# A nanobody against a glutaredoxin domain

How does a binder cover a hydrophobic patch bordered by acids? This site on a glutaredoxin domain-containing protein from Bacillaceae sets aromatic and aliphatic side chains, many on helices, beside aspartates and glutamates. Burying nonpolar surface is generally favorable, but taking water from a carboxylate is costly unless another partner replaces it.

Every structure and binding outcome here is computed rather than measured.

Target sequence: MGEYNVVVYTSDSCIHCTKVLELLREWDISFTEKNISQNADFYKEMKEMGVYGAPVTFIDGQQVLGFQKRKLKKYLGIDEVSSYIRQRALSNQN

Starting nanobody: ELQLVESGGGLVQAGGSLTVSCAASGFTSIGILTHWSRQAPGKERELVATIINRGITDYADTVKGRFTISRDNAKNTLYLQMNSLKPEDTAMYYCARVHFILGIREYWGQGTQVTVSG

Computed backbone of the complex, before any changes:
């Protein structure tokens, strides 16, 4: 458990669930899907965390309700890669 | 539990070649960005080569054309092939894995020494 953890609770026939999963795949983010329509224990887990509707994405315990692309992008650091490379490359100015 | 271990360093003559490797253990993902950096005695650590999750690579100007970064996702292993080595390439070579989730998380190995004589 030393690495970060991304879990998405989904349900059957859920357009917003599909959109979340497609974004995570597009961004090459590893995640665990827990479909509450296919396993009642997953719905129980979700309710114990105070969430009653899919999709919900947990990023190391940080919660993103529904399909919120900007919030997912921010929490997952999608735009930070090029900034990191630029900062490291600037340190190479010899 | 999460570890990066470099290997393959050693003493090599100028003009020679060497491959260094970085084995990752305990990680369940490849990470978004991996890189090799190096630190020569008395100098700052510098970025040598990067590879991001779709295979896009970049190199420091000082090593372009001579060094090649690659990775084997099945083995969770990062490589740096170093050709046409120069005494100026003498350094401790470090691999790093960077995850950007909820801020920057950097994982570094302990390094492998490359010494180029001649």
């Amino acid at each position: 458990m030393g690495e970060y953890n991304v879990v998405v609770y989904t349900s059957d026939s859920c357009i917003h669930c599909t959109k979340v999963l497609e974004l995570l795949r597009e961004w090459d983010i590893s995640f665990t899907e827990k479909n509450i329509s296919q396993n009642a224990d997953f719905y129980k887990e979700m309710k114990e965390m105070g969430v009653y509707g899919a999709p919900v994405t947990f990023i190391d315990g940080q919660q993103v309700l529904g399909f919120q692309k900007r919030k997912l992008k921010k929490y997952l650091g999608i735009d930070e890669v090029s900034s990191y490379i630029r900062q490291r490359a600037l340190s190479n100015q010899n | 539990e999460l570890q990066l271990v470099e290997s393959g360093g050693g003493l090599v003559q100028a003009g020679g070649s060497l491959t260094v490797s970085c084995a990752a253990s305990g990680f369940t993902s490849i990470g978004i960005l991996t890189h090799w950096s190096r630190q020569a005695p008395g100098k700052e650590r510098e970025l040598v080569a990067t590879i991001i999750n779709r295979g896009i690579t970049d190199y420091a100007d000082t090593v372009k054309g001579r060094f090649t970064i690659s990775r084997d996702n099945a083995k969770n292993t990062l490589y740096l092939q170093m050709n046409s080595l120069k005494p100026e390439d003498t350094a401790m070579y470090y691999c790093a894995r960077v995850h950007f989730i909820l801020g920057i998380r950097e994982y570094w190995g302990q390094g492998t020494q490359v010494t180029v004589s001649g």

Numbering runs sequentially along each chain, with no antibody scheme. Every swap is in the binder, and each variant is built on and compared with the baseline, the best design so far.

## The helical face around target Tyr84

Q: What happens when Thr28 goes to Pro in CDR1 and Phe100 to Tyr in CDR3?

A: Predicted affinity decreases, and the baseline stays. Thr28 normally hydrogen-bonds to target Glu3, while Phe100 lies against target Gly77, Glu80, Val81 and Tyr84. Proline removes a hydroxyl and a backbone NH, and tyrosine adds a polar tip to a packed ring. Either could be responsible, but the variant has no reliable pose to inspect.

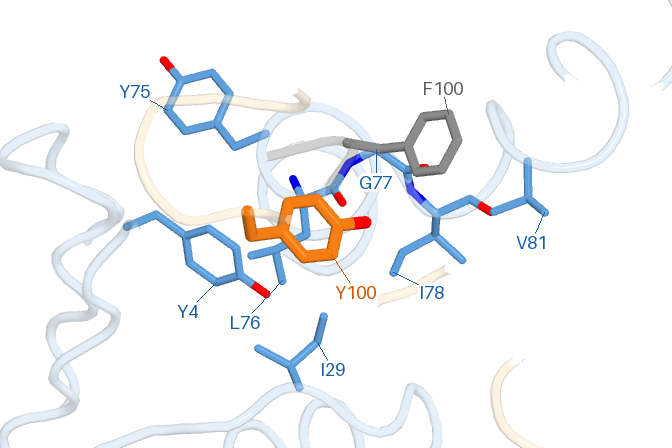
Phe100 to Tyr, laid onto the baseline pose near target Tyr4, Leu76 and Val81, with the old side chain gray, the new one orange and target residues blue. The close-ups each come from a single predicted structure, whose polar contacts are dashed; the text counts only contacts that most of the models share.

Q: What about Asp58 to Tyr, in CDR2?

A: The swap is predicted to be beneficial and joins the baseline. Aspartate only grazes target Ile85, whereas tyrosine packs against it, and a ring is plausibly a better neighbor for isoleucine than a charge is. Binder Thr50 also gains contact with target Ile85, and binder Tyr107 with target Glu3.

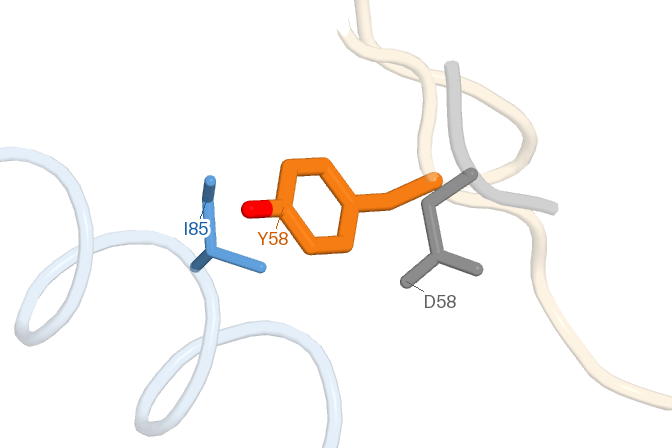
Asp58 to Tyr, beside target Ile85.

Q: How does the design respond to Ile52 to Val with Phe100 to Asn?

A: Predicted binding is much weaker, and neither swap is kept. Both original residues touch target Val81, and Phe100 also covers the surrounding helix. The variant cannot be placed confidently. Lost hydrophobic surface is a likely cause, though the two effects cannot be separated.

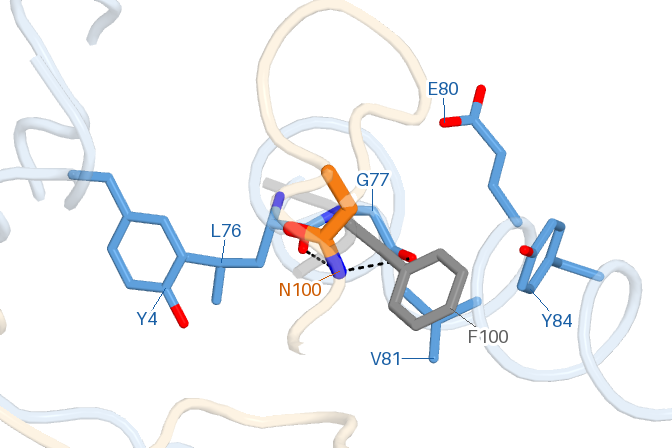
Phe100 to Asn, among target Gly77, Glu80, Val81 and Tyr84.

Q: What does His35 to Tyr do?

A: It scores far below the baseline and is dropped. His35 hydrogen-bonds to target Tyr84, and with tyrosine no dependable pose emerges. The longer side chain may be unable to make that bond without crowding its partner.

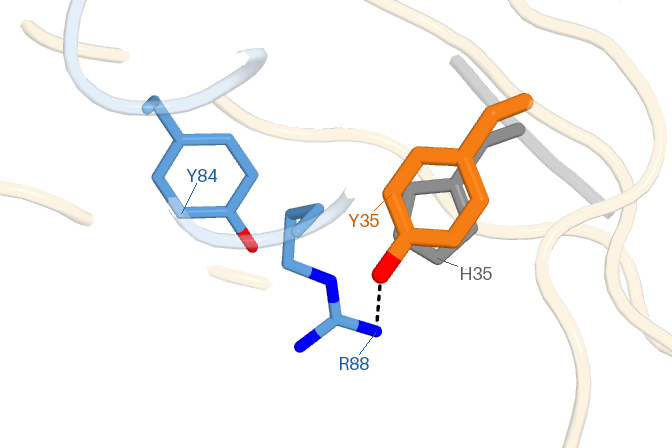
His35 to Tyr, with target Tyr84 and Arg88.

## The acidic rim and the loops facing it

Q: What follows from Asn53 to Tyr together with Leu102 to Arg?

A: Predicted affinity increases greatly, and both swaps are carried forward. Asn53 touches only target Asp28, while Tyr53 also reaches target Trp27, Ile78 and Val81. Leu102 packs against target Ile59, Gln62 and Tyr75, with a backbone hydrogen bond to the last; Arg102 trades all this for a salt bridge to target Asp60.

CDR1 adjusts too. Thr28 bonds to target Ser30, Ser29 exchanges a bond to target Glu3 for one to the backbone of target Asp28, and Ile32 meets target Ile78. Wider aromatic packing and charge pairing may both help, but neither swap is tested alone.

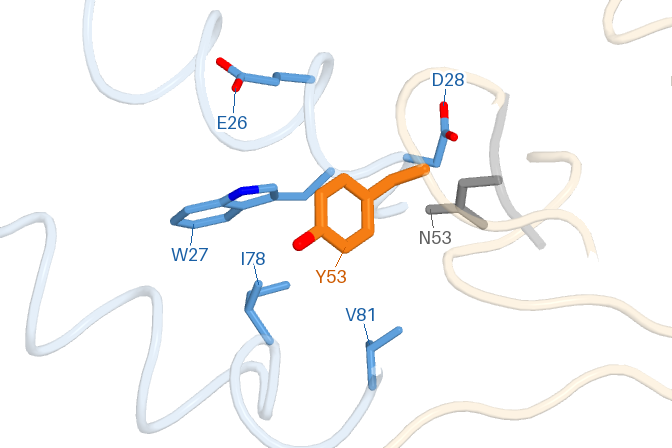
Asn53 to Tyr, with target Trp27, Asp28, Ile78 and Val81.

Q: And Ile30 to Gly with Arg54 to Asn?

A: This variant scores above the baseline and replaces it. Ile30 rests against target Asp28, whereas Gly30 and its neighbor Gly31 hydrogen-bond to that residue through their backbones. Asn54 gives up arginine's salt bridge to target Glu26 and finds no lasting partner. Glycine's flexibility may let the loop wrap around the aspartate, and an exposed salt bridge is often worth little, but the credit belongs to the pair.

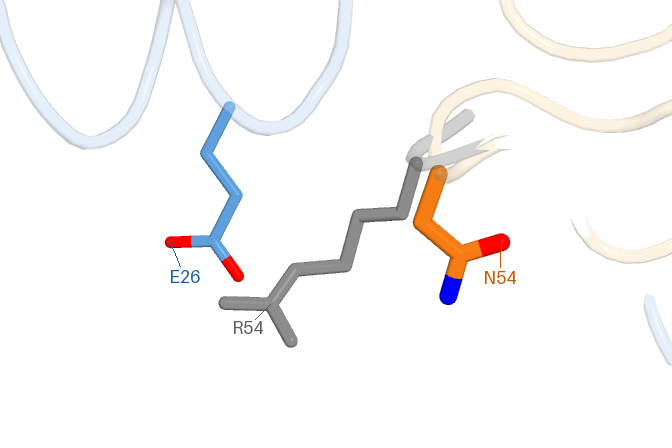
Arg54 to Asn, near target Glu26.

Q: Where do Thr28 to Ser and Phe100 to Tyr leave the design?

A: Predicted affinity is much lower, so the baseline stands. Residue 28 switches its hydrogen bond from target Ser30 to Glu3. Tyr100 bonds to target Glu80 and reaches target Tyr4 and Leu76, but leaves Tyr84. The pose shifts, and binder Ser29 loses target Asp28 and Ser30. The new bonds apparently fail to repay that displacement.

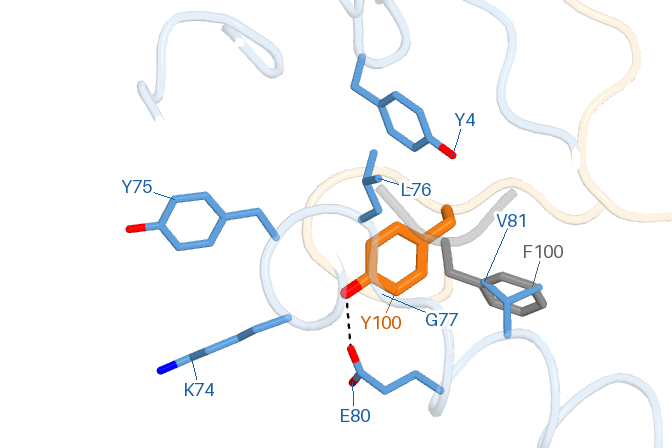
Phe100 to Tyr, with target Tyr4, Leu76, Glu80 and Val81.

Q: What is the effect of Tyr53 to Lys plus Glu106 to Asp?

A: The pair is predicted to be strongly deleterious and is set aside. In the baseline, Tyr53 covers target Trp27 and Ile78, and Glu106 forms a salt bridge with target Arg88. Lysine lacks the flat ring and aspartate has less reach, although without a trustworthy pose these explanations remain inferences.

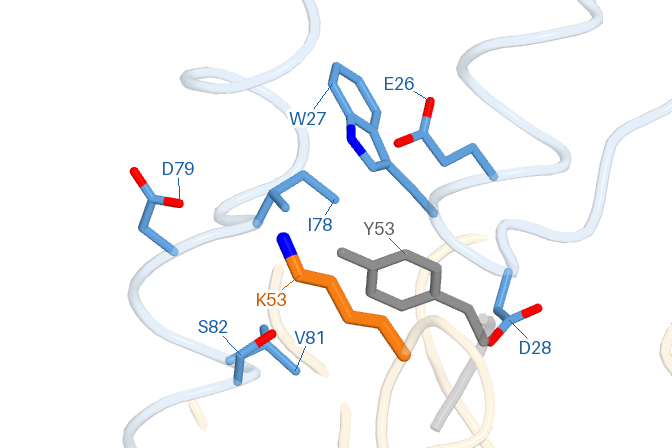
Tyr53 to Lys, near target Trp27, Asp28 and Ile78.

Q: How do Phe27 to His and Ser29 to Pro fare?

A: Predicted binding is far weaker, and both are discarded. Phe27 packs against target Glu3, which histidine scarcely reaches. Pro29 touches target Tyr4 but loses serine's hydrogen bonds to target Asp28 and Ser30. That aspartate also loses its bond to binder Gly30 and its salt bridge to framework Arg71, suggesting damage to a shared polar network.

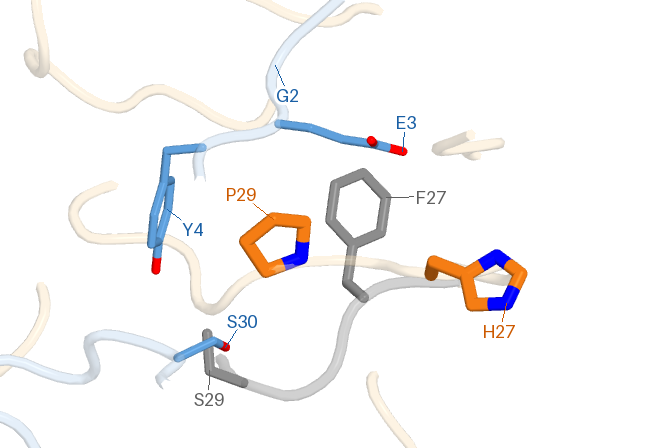
Ser29 to Pro and Phe27 to His, with the old binder laid onto the new pose near target Glu3, Tyr4 and Ser30.

## CDR3 and its neighbors

Q: What does Phe100 to Leu do on its own?

A: Predicted affinity decreases sharply, and Phe100 stays. Its ring spans target Gly77, Glu80, Val81 and Tyr84, while the leucine variant yields no convincing pose. Because this swap stands alone, it suggests that the position needs the ring's size and shape as well as its hydrophobicity.

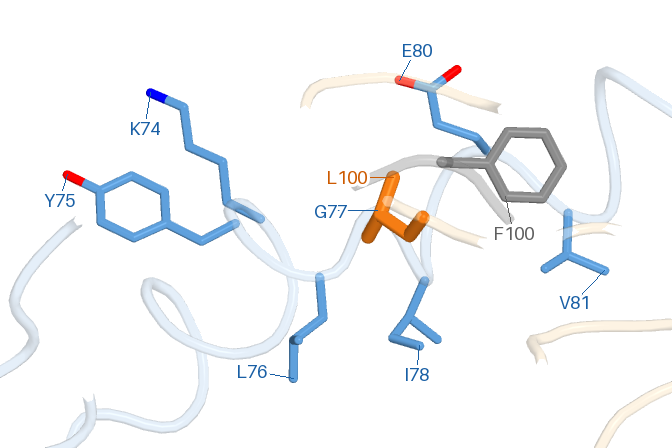
Phe100 to Leu, laid onto the baseline pose beside target Gly77, Glu80 and Val81.

Q: What comes of Arg102 to Asn?

A: The swap is predicted to be neutral, and the baseline keeps arginine. In this baseline Arg102 simply rests against target Asp60, whereas asparagine hydrogen-bonds to target Asp60 and Gln62. Elsewhere, binder Leu47 gains a backbone bond to target Asn92, and binder Ser29 loses its bond to target Ser30. A positive charge seems unnecessary here.

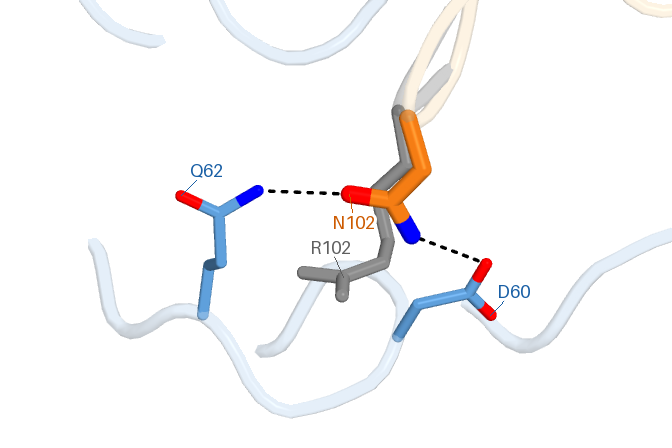
Arg102 to Asn, with target Asp60 and Gln62.

Q: What if Gly31 goes to Ala and His99 to Leu?

A: The variant scores far below the baseline and is not retained. Leu99 keeps histidine's contacts with target Glu3 and Tyr4, but Ala31 loses glycine's backbone bond to target Asp28. Binder Thr28 and Ser29 lose hydrogen bonds too. The added methyl may disturb CDR1, though leucine beside an acid could also contribute.

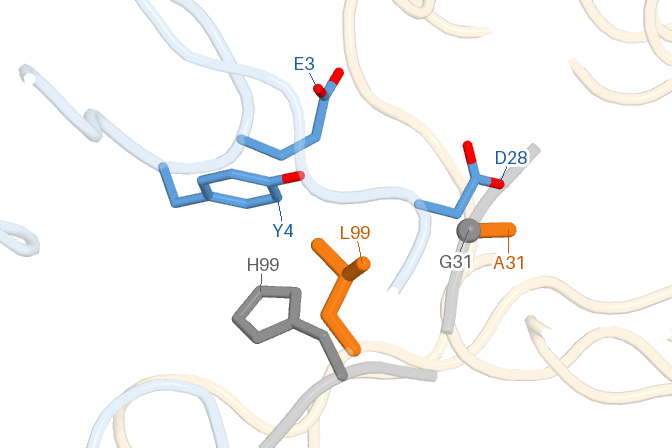
His99 to Leu and Gly31 to Ala, with target Glu3, Tyr4 and Asp28.

Q: How does Ile101 to Leu compare?

A: Predicted affinity is much lower, so isoleucine remains. Both isomers contact target Tyr4 and Leu76, and leucine adds target Ile59. Binder Arg102 gains a salt bridge to target Asp60, while binder Ser29 loses its bond to target Ser30. These contacts do not explain so large a drop.

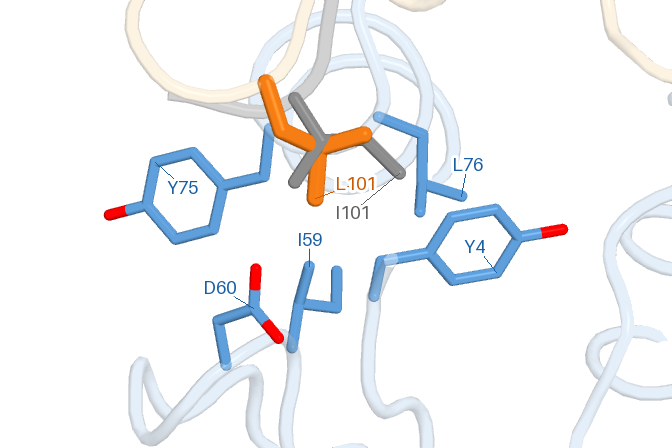
Ile101 to Leu, among target Tyr4, Ile59 and Leu76.

Q: What results from Tyr53 to Leu with His99 to Asn?

A: Predicted binding is much weaker, and the baseline is unchanged. The swaps remove one ring from target Trp27 and Ile78 and another from target Glu3 and Tyr4. Flat packing surfaces may matter at either position, but the pose is too uncertain to say.

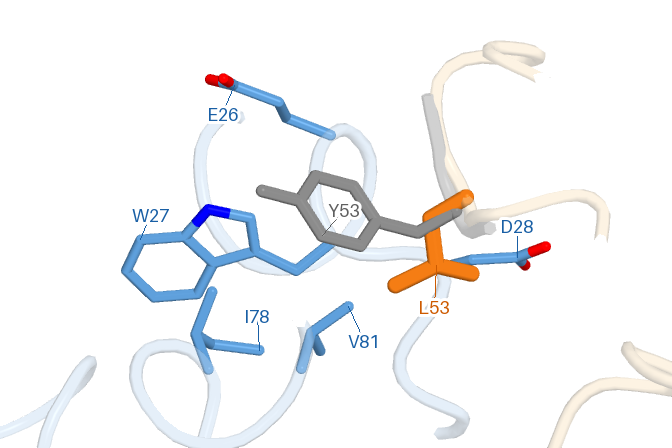
Tyr53 to Leu, laid onto the baseline pose near target Trp27 and Ile78.

## CDR1 beside target Asp28

Q: What happens with Gly31 to Glu and Tyr107 to Ala?

A: The combination is predicted to be highly deleterious and is dropped. Glu31 still makes a backbone bond with target Asp28 but brings a negative charge close to it, and the neighboring loop residues change partners. Ala107 loses tyrosine's contact with target Glu3. Repulsion and lost packing are both plausible costs.

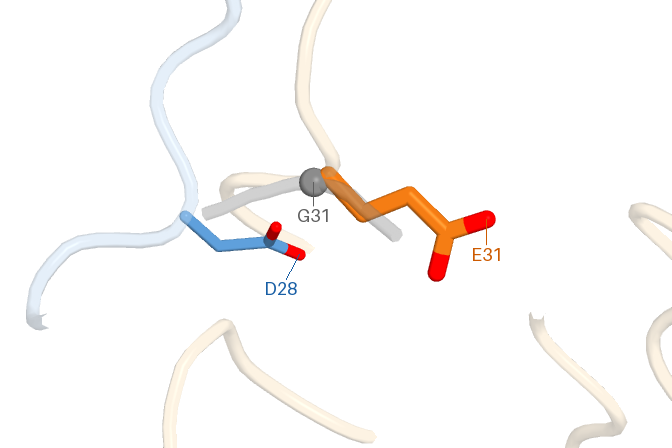
Gly31 to Glu, beside target Asp28.

Q: What about Ile32 to Trp?

A: Predicted affinity decreases steeply, and the swap is not kept. Isoleucine sits against target Ile29 and Ile78, whereas tryptophan lies against target Glu3 and Tyr4. Binder Gly30 and Gly31 both lose their bonds to target Asp28, so the bulky ring probably displaces the loop.

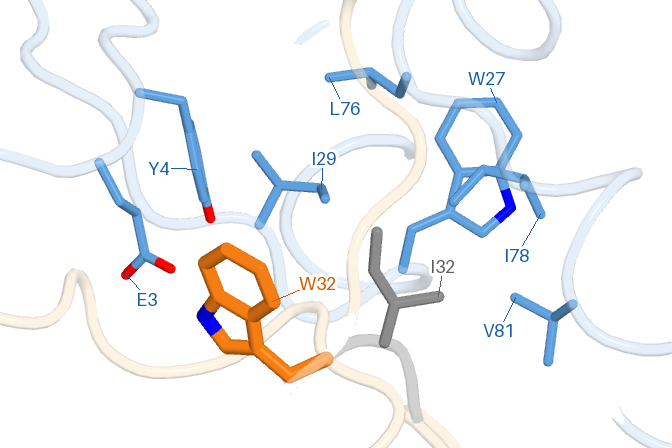
Ile32 to Trp, with target Glu3, Tyr4, Ile29 and Ile78.

## The whole interface

The best design carries Ile30 to Gly, Asn53 to Tyr, Arg54 to Asn, Asp58 to Tyr and Leu102 to Arg. Its predicted binding is far stronger than that of the start, and its interface is modelled with confidence.

Final nanobody: ELQLVESGGGLVQAGGSLTVSCAASGFTSGGILTHWSRQAPGKERELVATIIYNGITYYADTVKGRFTISRDNAKNTLYLQMNSLKPEDTAMYYCARVHFIRGIREYWGQGTQVTVSG

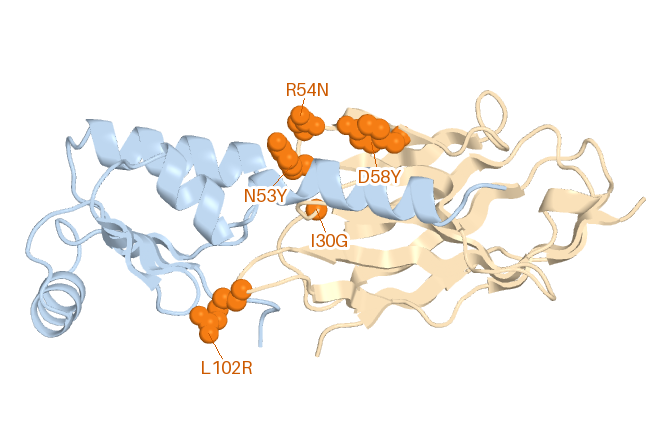
The final complex, with the target pale blue, the binder pale orange and side chains that differ from the start as orange spheres.

On the target's hydrophobic surface, the predictions favor closely fitted side chains. Single swaps support binder Phe100 against target Val81 and Tyr84, Ile101 against target Tyr4 and Leu76, Ile32 against target Ile29 and Ile78, and Tyr58 against target Ile85. They also favor His35 over tyrosine as the hydrogen-bond partner of target Tyr84. An aromatic residue at binder position 53, beside target Trp27, looks useful, though that evidence comes only from paired swaps.

At the acidic rim, the predictions favor a CDR1 with small residues, Thr28, Ser29, Gly30 and Gly31, offering hydrogen bonds to target Asp28 and Ser30. This too rests on paired swaps. Binder position 102 accepts either arginine or asparagine beside target Asp60. The predictions argue against replacing Phe100, adding bulk at positions 32 or 35, and treating leucine as interchangeable with Ile101. More tentatively, they disfavor proline or a negative charge in the stretch of CDR1 facing target Asp28.